The target was a PRD domain-containing protein from Entomospira.

Target sequence: MDRFNVLRSGGVIDRDTYEQLIRILDKLEIHRDLPISDENGSGLMVYLGLMLMRFKRNEVSAPMASELFEEFKVHKSYYSIALEVIEEIEAMIDLHIPESERQYLVANIFTILDPDGKK

Starting minibinder sequence: HPWFRVLAAERTGPNTVTAEIETSRGKRVRVTAKNLSAEEVREALDLLQDAARKNERSPEILTIIGLFMHARAR

Folding the sequences together gives this model.
Amino acid sequence: MDRFNVLRSGGVIDRDTYEQLIRILDKLEIHRDLPISDENGSGLMVYLGLMLMRFKRNEVSAPMASELFEEFKVHKSYYSIALEVIEEIEAMIDLHIPESERQYLVANIFTILDPDGKK
Amino acid sequence: HPWFRVLAAERTGPNTVTAEIETSRGKRVRVTAKNLSAEEVREALDLLQDAARKNERSPEILTIIGLFMHARAR
């Protein structure tokens, strides 16, 4: 079952947010030349949707465990690119993304940057 | 490469799910999702226990965890 559709049918992500997500992902693909596919982009799309709905409720996610996040920081090139992508998202939504949300965005952007993740 | 796998997941409170995650270097880290509704507990357990049964390193693991790692603004 498509996890994104289950969350949407449960009222987790409204239609306006869904349409905004599509525009954000389209612009990222064009401007950053990100190789977004249905397989590697679903995590980013779902996470962004949930994050945007949290912002509507004045909420933020709990931070990622530091031991998990350290694994992303050691990959300097991908980490730097992920931060640039996050800055572009901030510009598109005209909001600062809190650190706890950025950590999970980094993880989801990594899945796009390294599609060979030796699935 | 930072793909992780779920070793186990269980309900550790009425609103809480805990998962044991193995990092790419074999380190075991416990992650706890708190403040979940009853429906969210069932969903988190279903997804995390399914991931544990698959026993595969997957980029989806952190997406699943991120779905349920929420707290109210302070």
């Amino acid at each position: 079952m498509d996890r994104f559709n289950v969350l949407r049918s449960g009222g987790v992500i409204d239609r306006d947010t869904y349409e905004q997500l599509i525009r954000i992902l389209d612009k990222l693909e064009i401007h950053r030349d990100l190789p977004i596919s249905d397989e590697n982009g679903s995590g980013l799309m779902v996470y962004l949707g949930l994050m945007l709905m949290r912002f509507k409720r004045n909420e933020v996610s709990a931070p990622m465990a530091s031991e998990l996040f350290e694994e992303f920081k050691v990959h300097k090139s991908y980490y730097s690119i992920a931060l640039e992508v996050i800055e572009e998202i901030e510009a598109m939504i005209d909001l600062h993304i809190p650190e706890s949300e950025r950590q999970y965005l980094v993880a989801n952007i990594f899945t796009i940057l390294d599609p060979d993740g030796k699935k | 490469h930072p793909w992780f796998r779920v070793l186990a997941a269980e309900r550790t409170g009425p609103n809480t799910v805990t998962a044991e995650i193995e990092t790419s270097r074999g380190k075991r880290v416990r992650v706890t999702a708190k403040n979940l509704s009853a429906e969210e507990v069932r969903e988190a357990l279903d997804l995390l226990q399914d991931a544990a049964r698959k026993n595969e390193r997957s980029p989806e693991i952190l997406t699943i965890i991120g779905l349920f790692m929420h707290a109210r603004a302070r």

All structures and changes in binding described here were computed, and none was confirmed by measurement.

Predicted affinity following F4Q+L67F+A73Q was about unchanged. On the binder's first strand, Q4 exchanged the phenylalanine's packing against target L68, E71 and F72 for a hydrogen bond to E71. In the second helix, F67 reached target V46 as well as L50, while Q73 in the tail lost a backbone hydrogen bond to target N58. Gains and losses may have cancelled, and the starting design remained the running best.

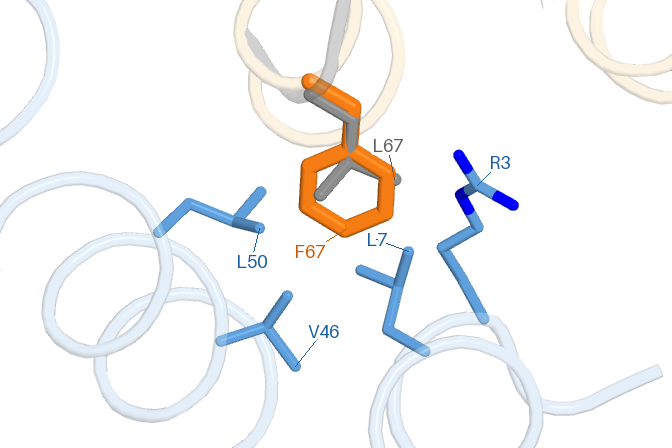
The L67F edit near target R3, L7, V46 and L50, with the old side chain in gray, the new one in orange and target residues in blue. Only one of the repeated predictions is pictured each time, with dashes for its possible hydrogen bonds; the text follows the consensus of the predictions, so the two can differ.

As a variant of the running best, A73G was predicted to be about as effective a binder. The alanine had rested on target N58 and formed a backbone hydrogen bond with it, whereas glycine only grazed target V60. That attachment of the tail appeared dispensable. The edit was not kept.

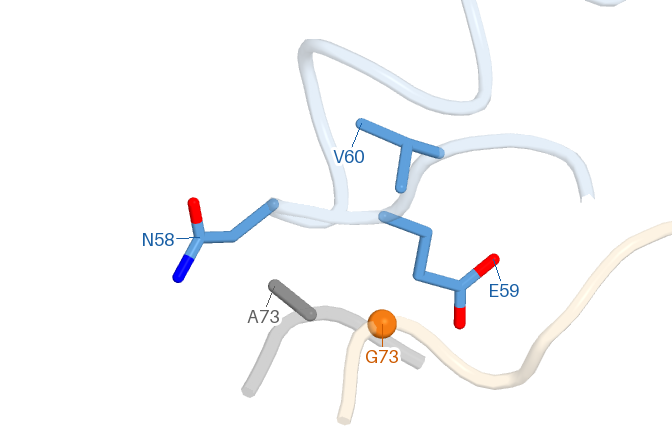
A73G beside target N58, E59 and V60.

With F4R, modelled binding got worse. No reliable pose was obtained, so the arginine's contacts could not be assessed. Although target E71 offered an opposite charge, the phenylalanine had also covered target L68 and F72, a nonpolar surface that may accommodate a long, charged side chain poorly.

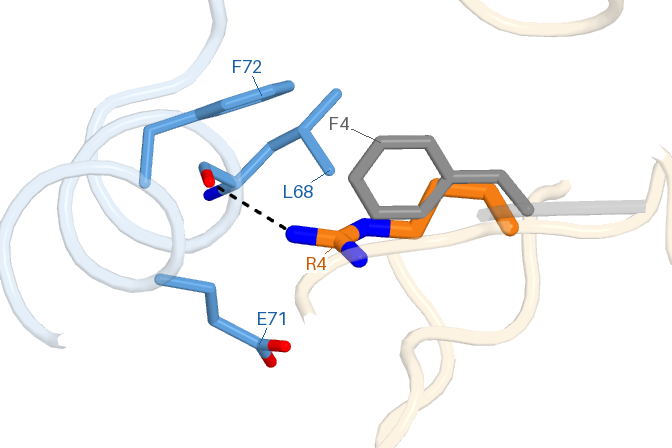
F4R with target L68, E71 and F72.

The computed interface after F4V was plausibly as stable as before. Valine retained only a marginal contact with target L68, and binder T23 lost its hydrogen bond to target E71, while binder P2 reached target H75. Together with the glutamine variant, this suggested that position 4 did not strictly need an aromatic ring. The running best was unchanged.

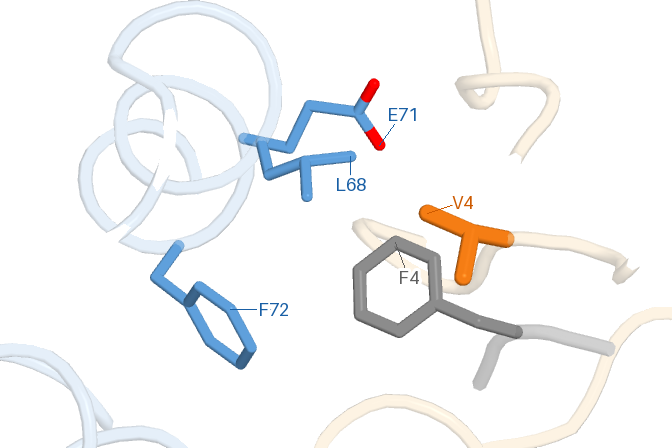
F4V next to target L68, E71 and F72.

The I65H variant was expected to bind about as well as the running best. Isoleucine in the second helix had packed against target Y104, which histidine scarcely reached. At the binder's N-terminus, W3 took over from P2 on target E71 and F72 and also met H75. These shifts brought no net advantage, and I65 stayed.

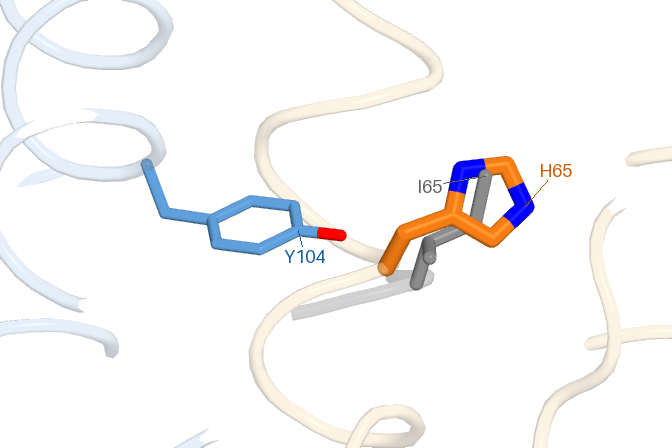
I65H alongside target Y104.

For E39R, predicted binding was much stronger. Neither residue at this position in the first helix made a steady contact with the target. W3 moved onto target E71, F72 and H75, but it had done the same with I65H without benefit, so the contacts did not explain the gain. Replacing a negative charge with a positive one may have improved long-range attraction to a target that is acidic overall. E39R became the running best.

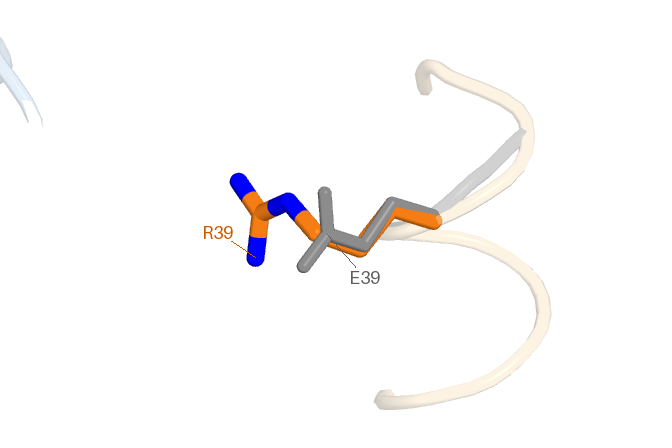
E39R, with the old binder laid onto the new pose and no target residue close enough to be drawn.

Computed affinity following R42E+L62I+H70K turned out lower. Position 42 in the first helix made no steady contact in either form, and K70 only brushed target V60, S61 and A62. In the second helix, I62 kept target M64 and F72, lost L68 and gained Y104 and A107. Binder W3 left target E71, F72 and H75. The added acid at position 42 might have weakened electrostatic attraction, but no single edit could be blamed.

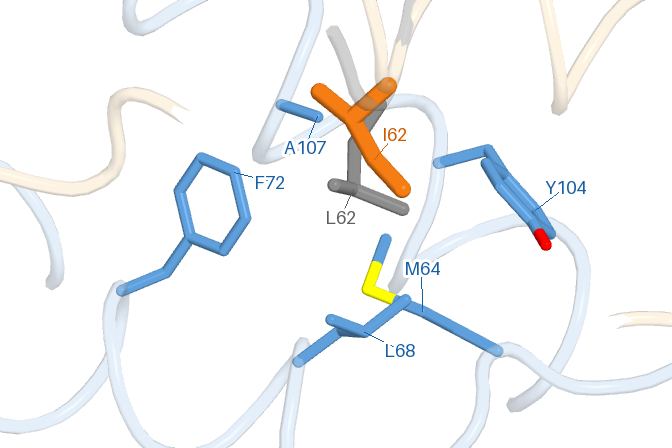
L62I among target M64, L68, F72, Y104 and A107.

S24V was predicted to be a much weaker binder than the running best. The loop serine had hydrogen-bonded to target E71 through both its side chain and its backbone. Valine, which has no hydroxyl, made neither bond, and the pose shifted, with binder W3 losing target E71, H75 and its hydrogen bond to D116. A branched, nonpolar side chain probably suited neither this loop nor the neighbouring carboxylate.

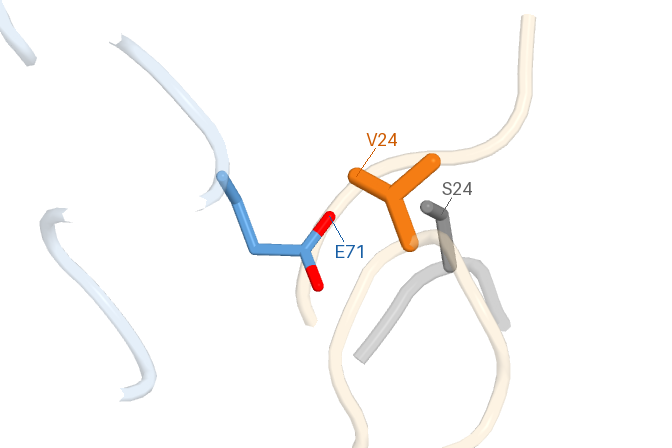
S24V near target E71, with the old binder laid onto the new pose.

When L62I was made alone, modelled binding got worse. Isoleucine kept the leucine's contacts with target M64, L68 and F72 and added Y104 and A107. Elsewhere, however, binder W3 lost its hydrogen bond to target D116, and S24 lost its backbone bond to target E71. In this background, the change in shape may have cost more at neighbouring sites than it gained locally, and L62 was retained.

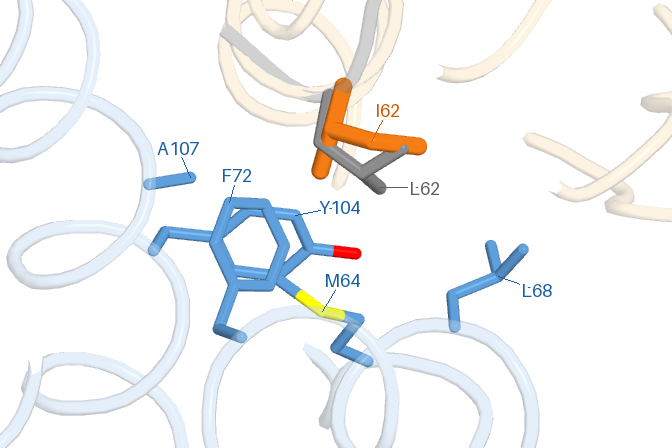
L62I with target M64, L68, F72, Y104 and A107.

The interface after K27F+I65H+L67F was predicted to be far less stable, and the variant had no dependable pose. K27, on the third strand, had formed a salt bridge with target E67, which phenylalanine could not replace. Binder I65 had lightly touched target Y104, and binder L67 had rested on V46. Because I65H and L67F had each appeared in a neutral design, K27F was a reasonable suspect, although it was never tested alone.

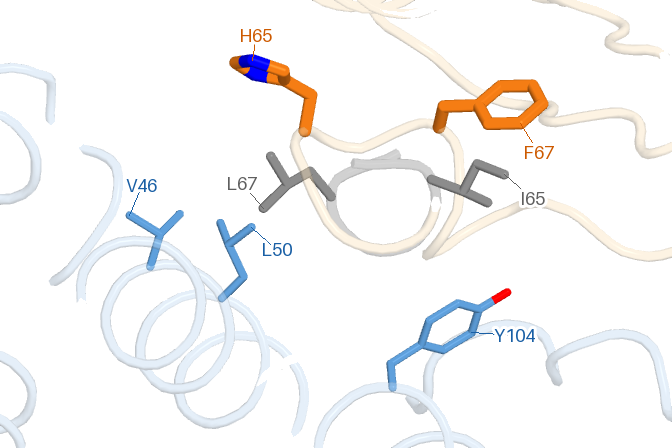
I65H and L67F near target V46, L50 and Y104, with the variant laid onto the earlier design's pose.

The S24T+A71G+R74L variant was expected to bind far less tightly than the running best. T24 preserved both hydrogen bonds to target E71. In the tail, G71 formed a backbone bond with target V60, and L74 formed one with target N58 while packing on both residues. Nevertheless, the pose shifted and binder W3 lost target E71, F72 and H75. A more closely attached tail evidently did not ensure a better interface.

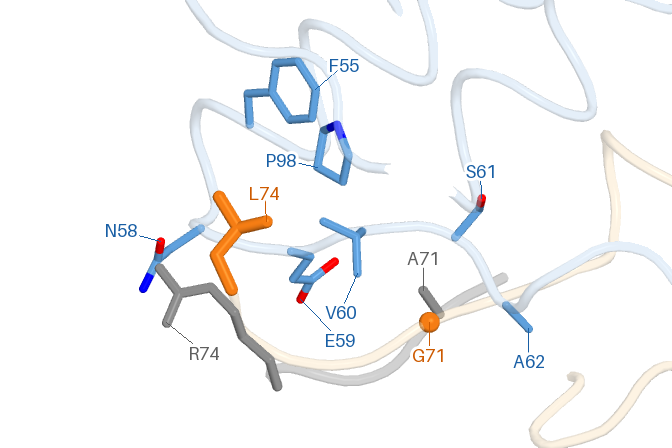
A71G and R74L along target N58, E59, V60, S61 and A62.

For W3Y, computed binding was weaker. Tryptophan in the N-terminal loop had spread across target E71, F72, H75, F110 and D116, with a hydrogen bond to D116. Tyrosine kept the aromatic partners, reached target G117 and bonded to D114 instead, but lost E71. Its smaller ring probably covered this broad patch less well, and the E39R design remained the running best.

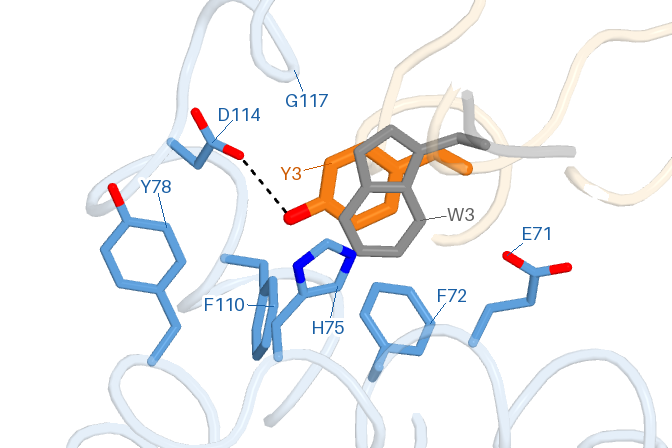
W3Y against target E71, F72, H75, F110, D114 and G117.

Predicted affinity following P2L+P59I+T63V turned out higher. P2 had hardly reached target E71, whereas L2 packed against target E71, F72, H75 and F110, and W3 withdrew from the first three. In the second helix, I59 extended the proline's contact with target F72 to F110 and T111 and formed a backbone hydrogen bond with G117. V63 kept target A107 and N108 and added target F4. Fuller nonpolar coverage of an aromatic-rich surface was a likely cause, though the individual contributions were not separated. All three edits were carried forward with E39R.

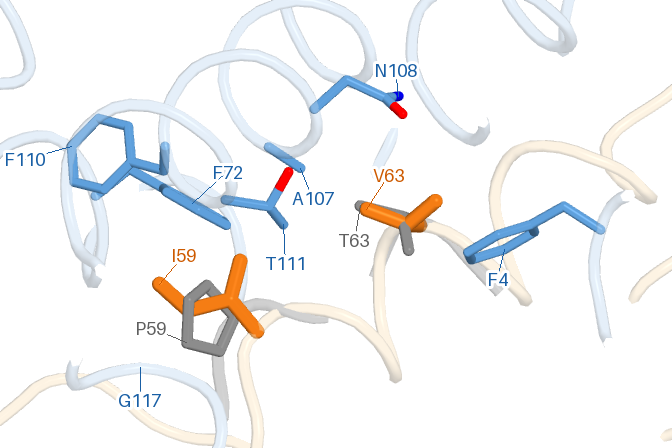
P59I and T63V near target F4, F72, A107, N108, F110, T111 and G117.

A73Y was predicted to bind about as effectively as the new running best. Alanine had packed on target E59, while tyrosine found no lasting partner. As with glycine and glutamine, the residue at this tail position seemed to matter little, and the edit was dropped.

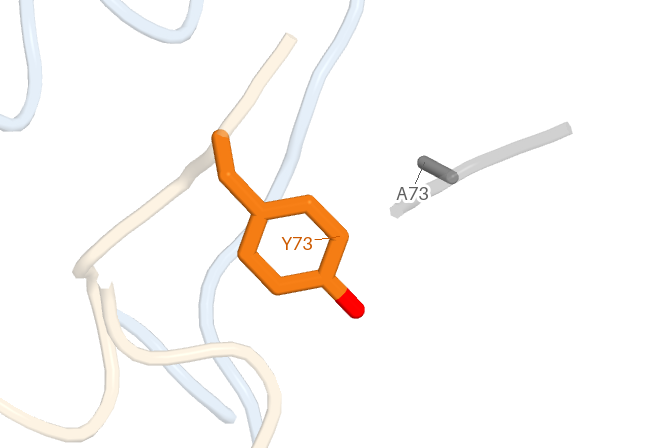
A73Y, with the old binder laid onto the new pose and no target residue near enough to be shown.

With G66W, modelled binding got much worse. Glycine at this position in the second helix had lain close to target Y47 and Y104. Tryptophan packed on both and hydrogen-bonded to target S61, but the pose shifted, and binder E43, V63 and L67 lost target L7, F4 and V46, respectively. The indole was probably too large to fit without displacing the helix.

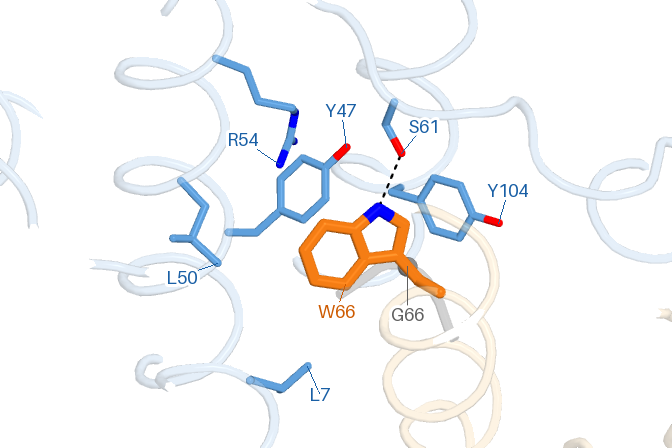
G66W with target Y47, L50, S61 and Y104.

The computed interface after L62I, now made on the design carrying P2L+P59I+T63V, was plausibly more stable. Isoleucine again added target Y104 and A107 to M64, L68 and F72, while binder L67 lost target V46 and Y47 and A71 lost its backbone bond to target V60. The local gain was the same as when this edit alone had been unfavorable, so the reversal presumably arose from its surroundings, perhaps the new neighbours I59 and V63. L62I joined the running best.

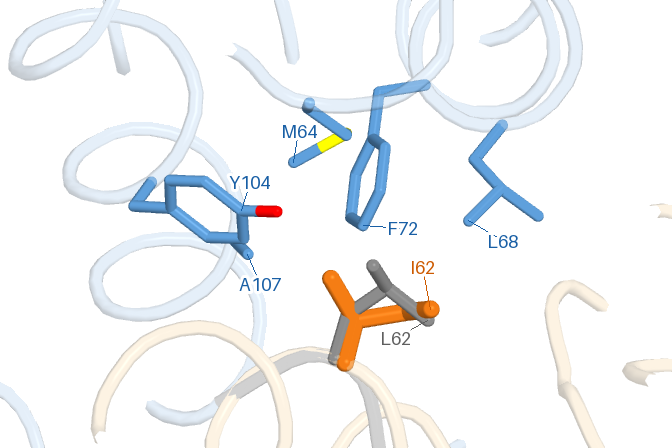
L62I surrounded by target M64, L68, F72, Y104 and A107.

The V63R variant was expected to bind less tightly than the running best. Valine had packed against target F4, A107 and N108, whereas arginine kept only N108 and reached target G43. Binder E60 gained a salt bridge with target K118, but E56 lost one with target R3. This site apparently suited a compact, uncharged side chain, and V63 stayed.

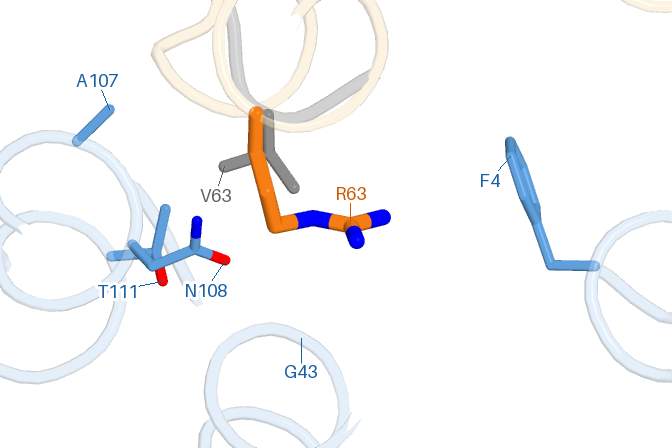
V63R near target F4, G43, A107, N108 and T111.

For A71G, predicted binding was essentially no different. Alanine had only skimmed target V60, S61 and A62. Glycine formed a backbone hydrogen bond with V60, and binder R74 formed another with target N58. The greater flexibility of glycine may have offset these bonds, and the edit was not kept.

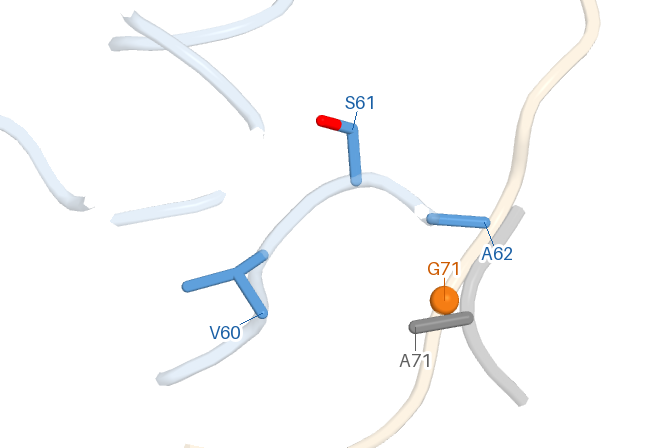
A71G beside target V60, S61 and A62.

Computed affinity following S24T turned out lower. In this background serine made little contact with target E71, while threonine both packed on it and hydrogen-bonded to it. Binder A71 gained a backbone bond to target V60, and H1 lost target D116. These contacts did not account for the decline. However, every design with valine or threonine at position 24 had fared worse, suggesting that the loop disfavored branching next to the backbone.

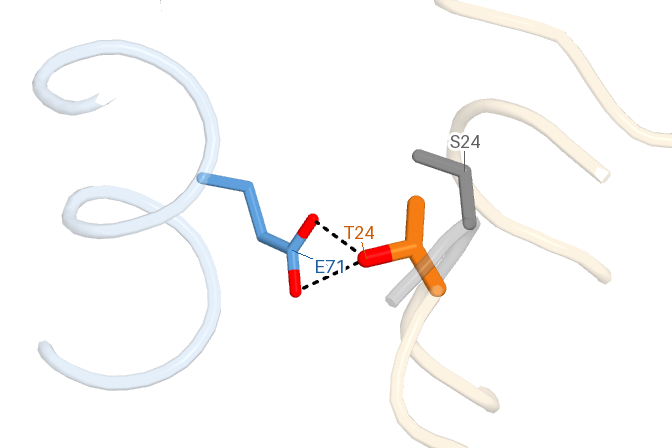
S24T next to target E71.

The best design overall carried P2L+E39R+P59I+L62I+T63V. It was predicted to bind far better than the starting design, through a confidently modelled interface.

Final sequence: HLWFRVLAAERTGPNTVTAEIETSRGKRVRVTAKNLSAREVREALDLLQDAARKNERSIEIIVIIGLFMHARAR

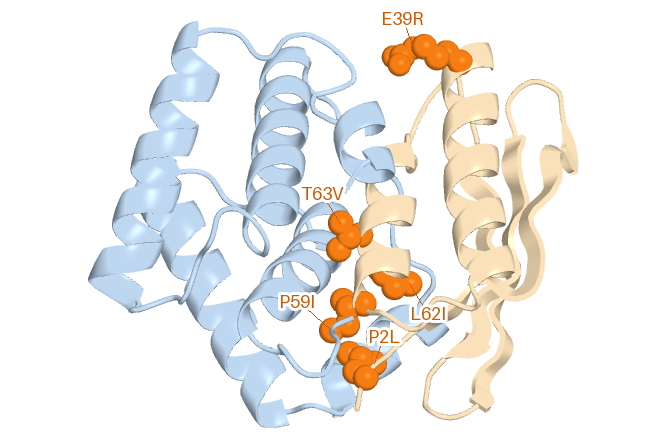
The final complex, with the target in pale blue, the binder in pale orange and the side chains that differ from the start as orange spheres.

The predictions favored nonpolar coverage of the target surface formed by M64, L68, F72, H75, Y104, A107 and F110. Binder L2, I59, I62 and V63 supplied much of it, with isoleucine preferred at position 62 only once the other three were present. Tryptophan was preferred over tyrosine at position 3 when that residue covered the aromatic patch. Binder position 4 accepted phenylalanine, valine or, among other edits, glutamine. At the polar edge, target E71 was met by a hydrogen bond from binder T23 and a salt bridge from R25, with serine favored between them. Arginine was strongly favored over glutamate at binder position 39, despite making no steady contact.

The predictions disfavored arginine at binder positions 4 and 63, valine or threonine at 24, and the bulk of tryptophan in place of G66. They gave little reward for changing tail positions 71 and 73, and none for added contacts that came with a shifted pose.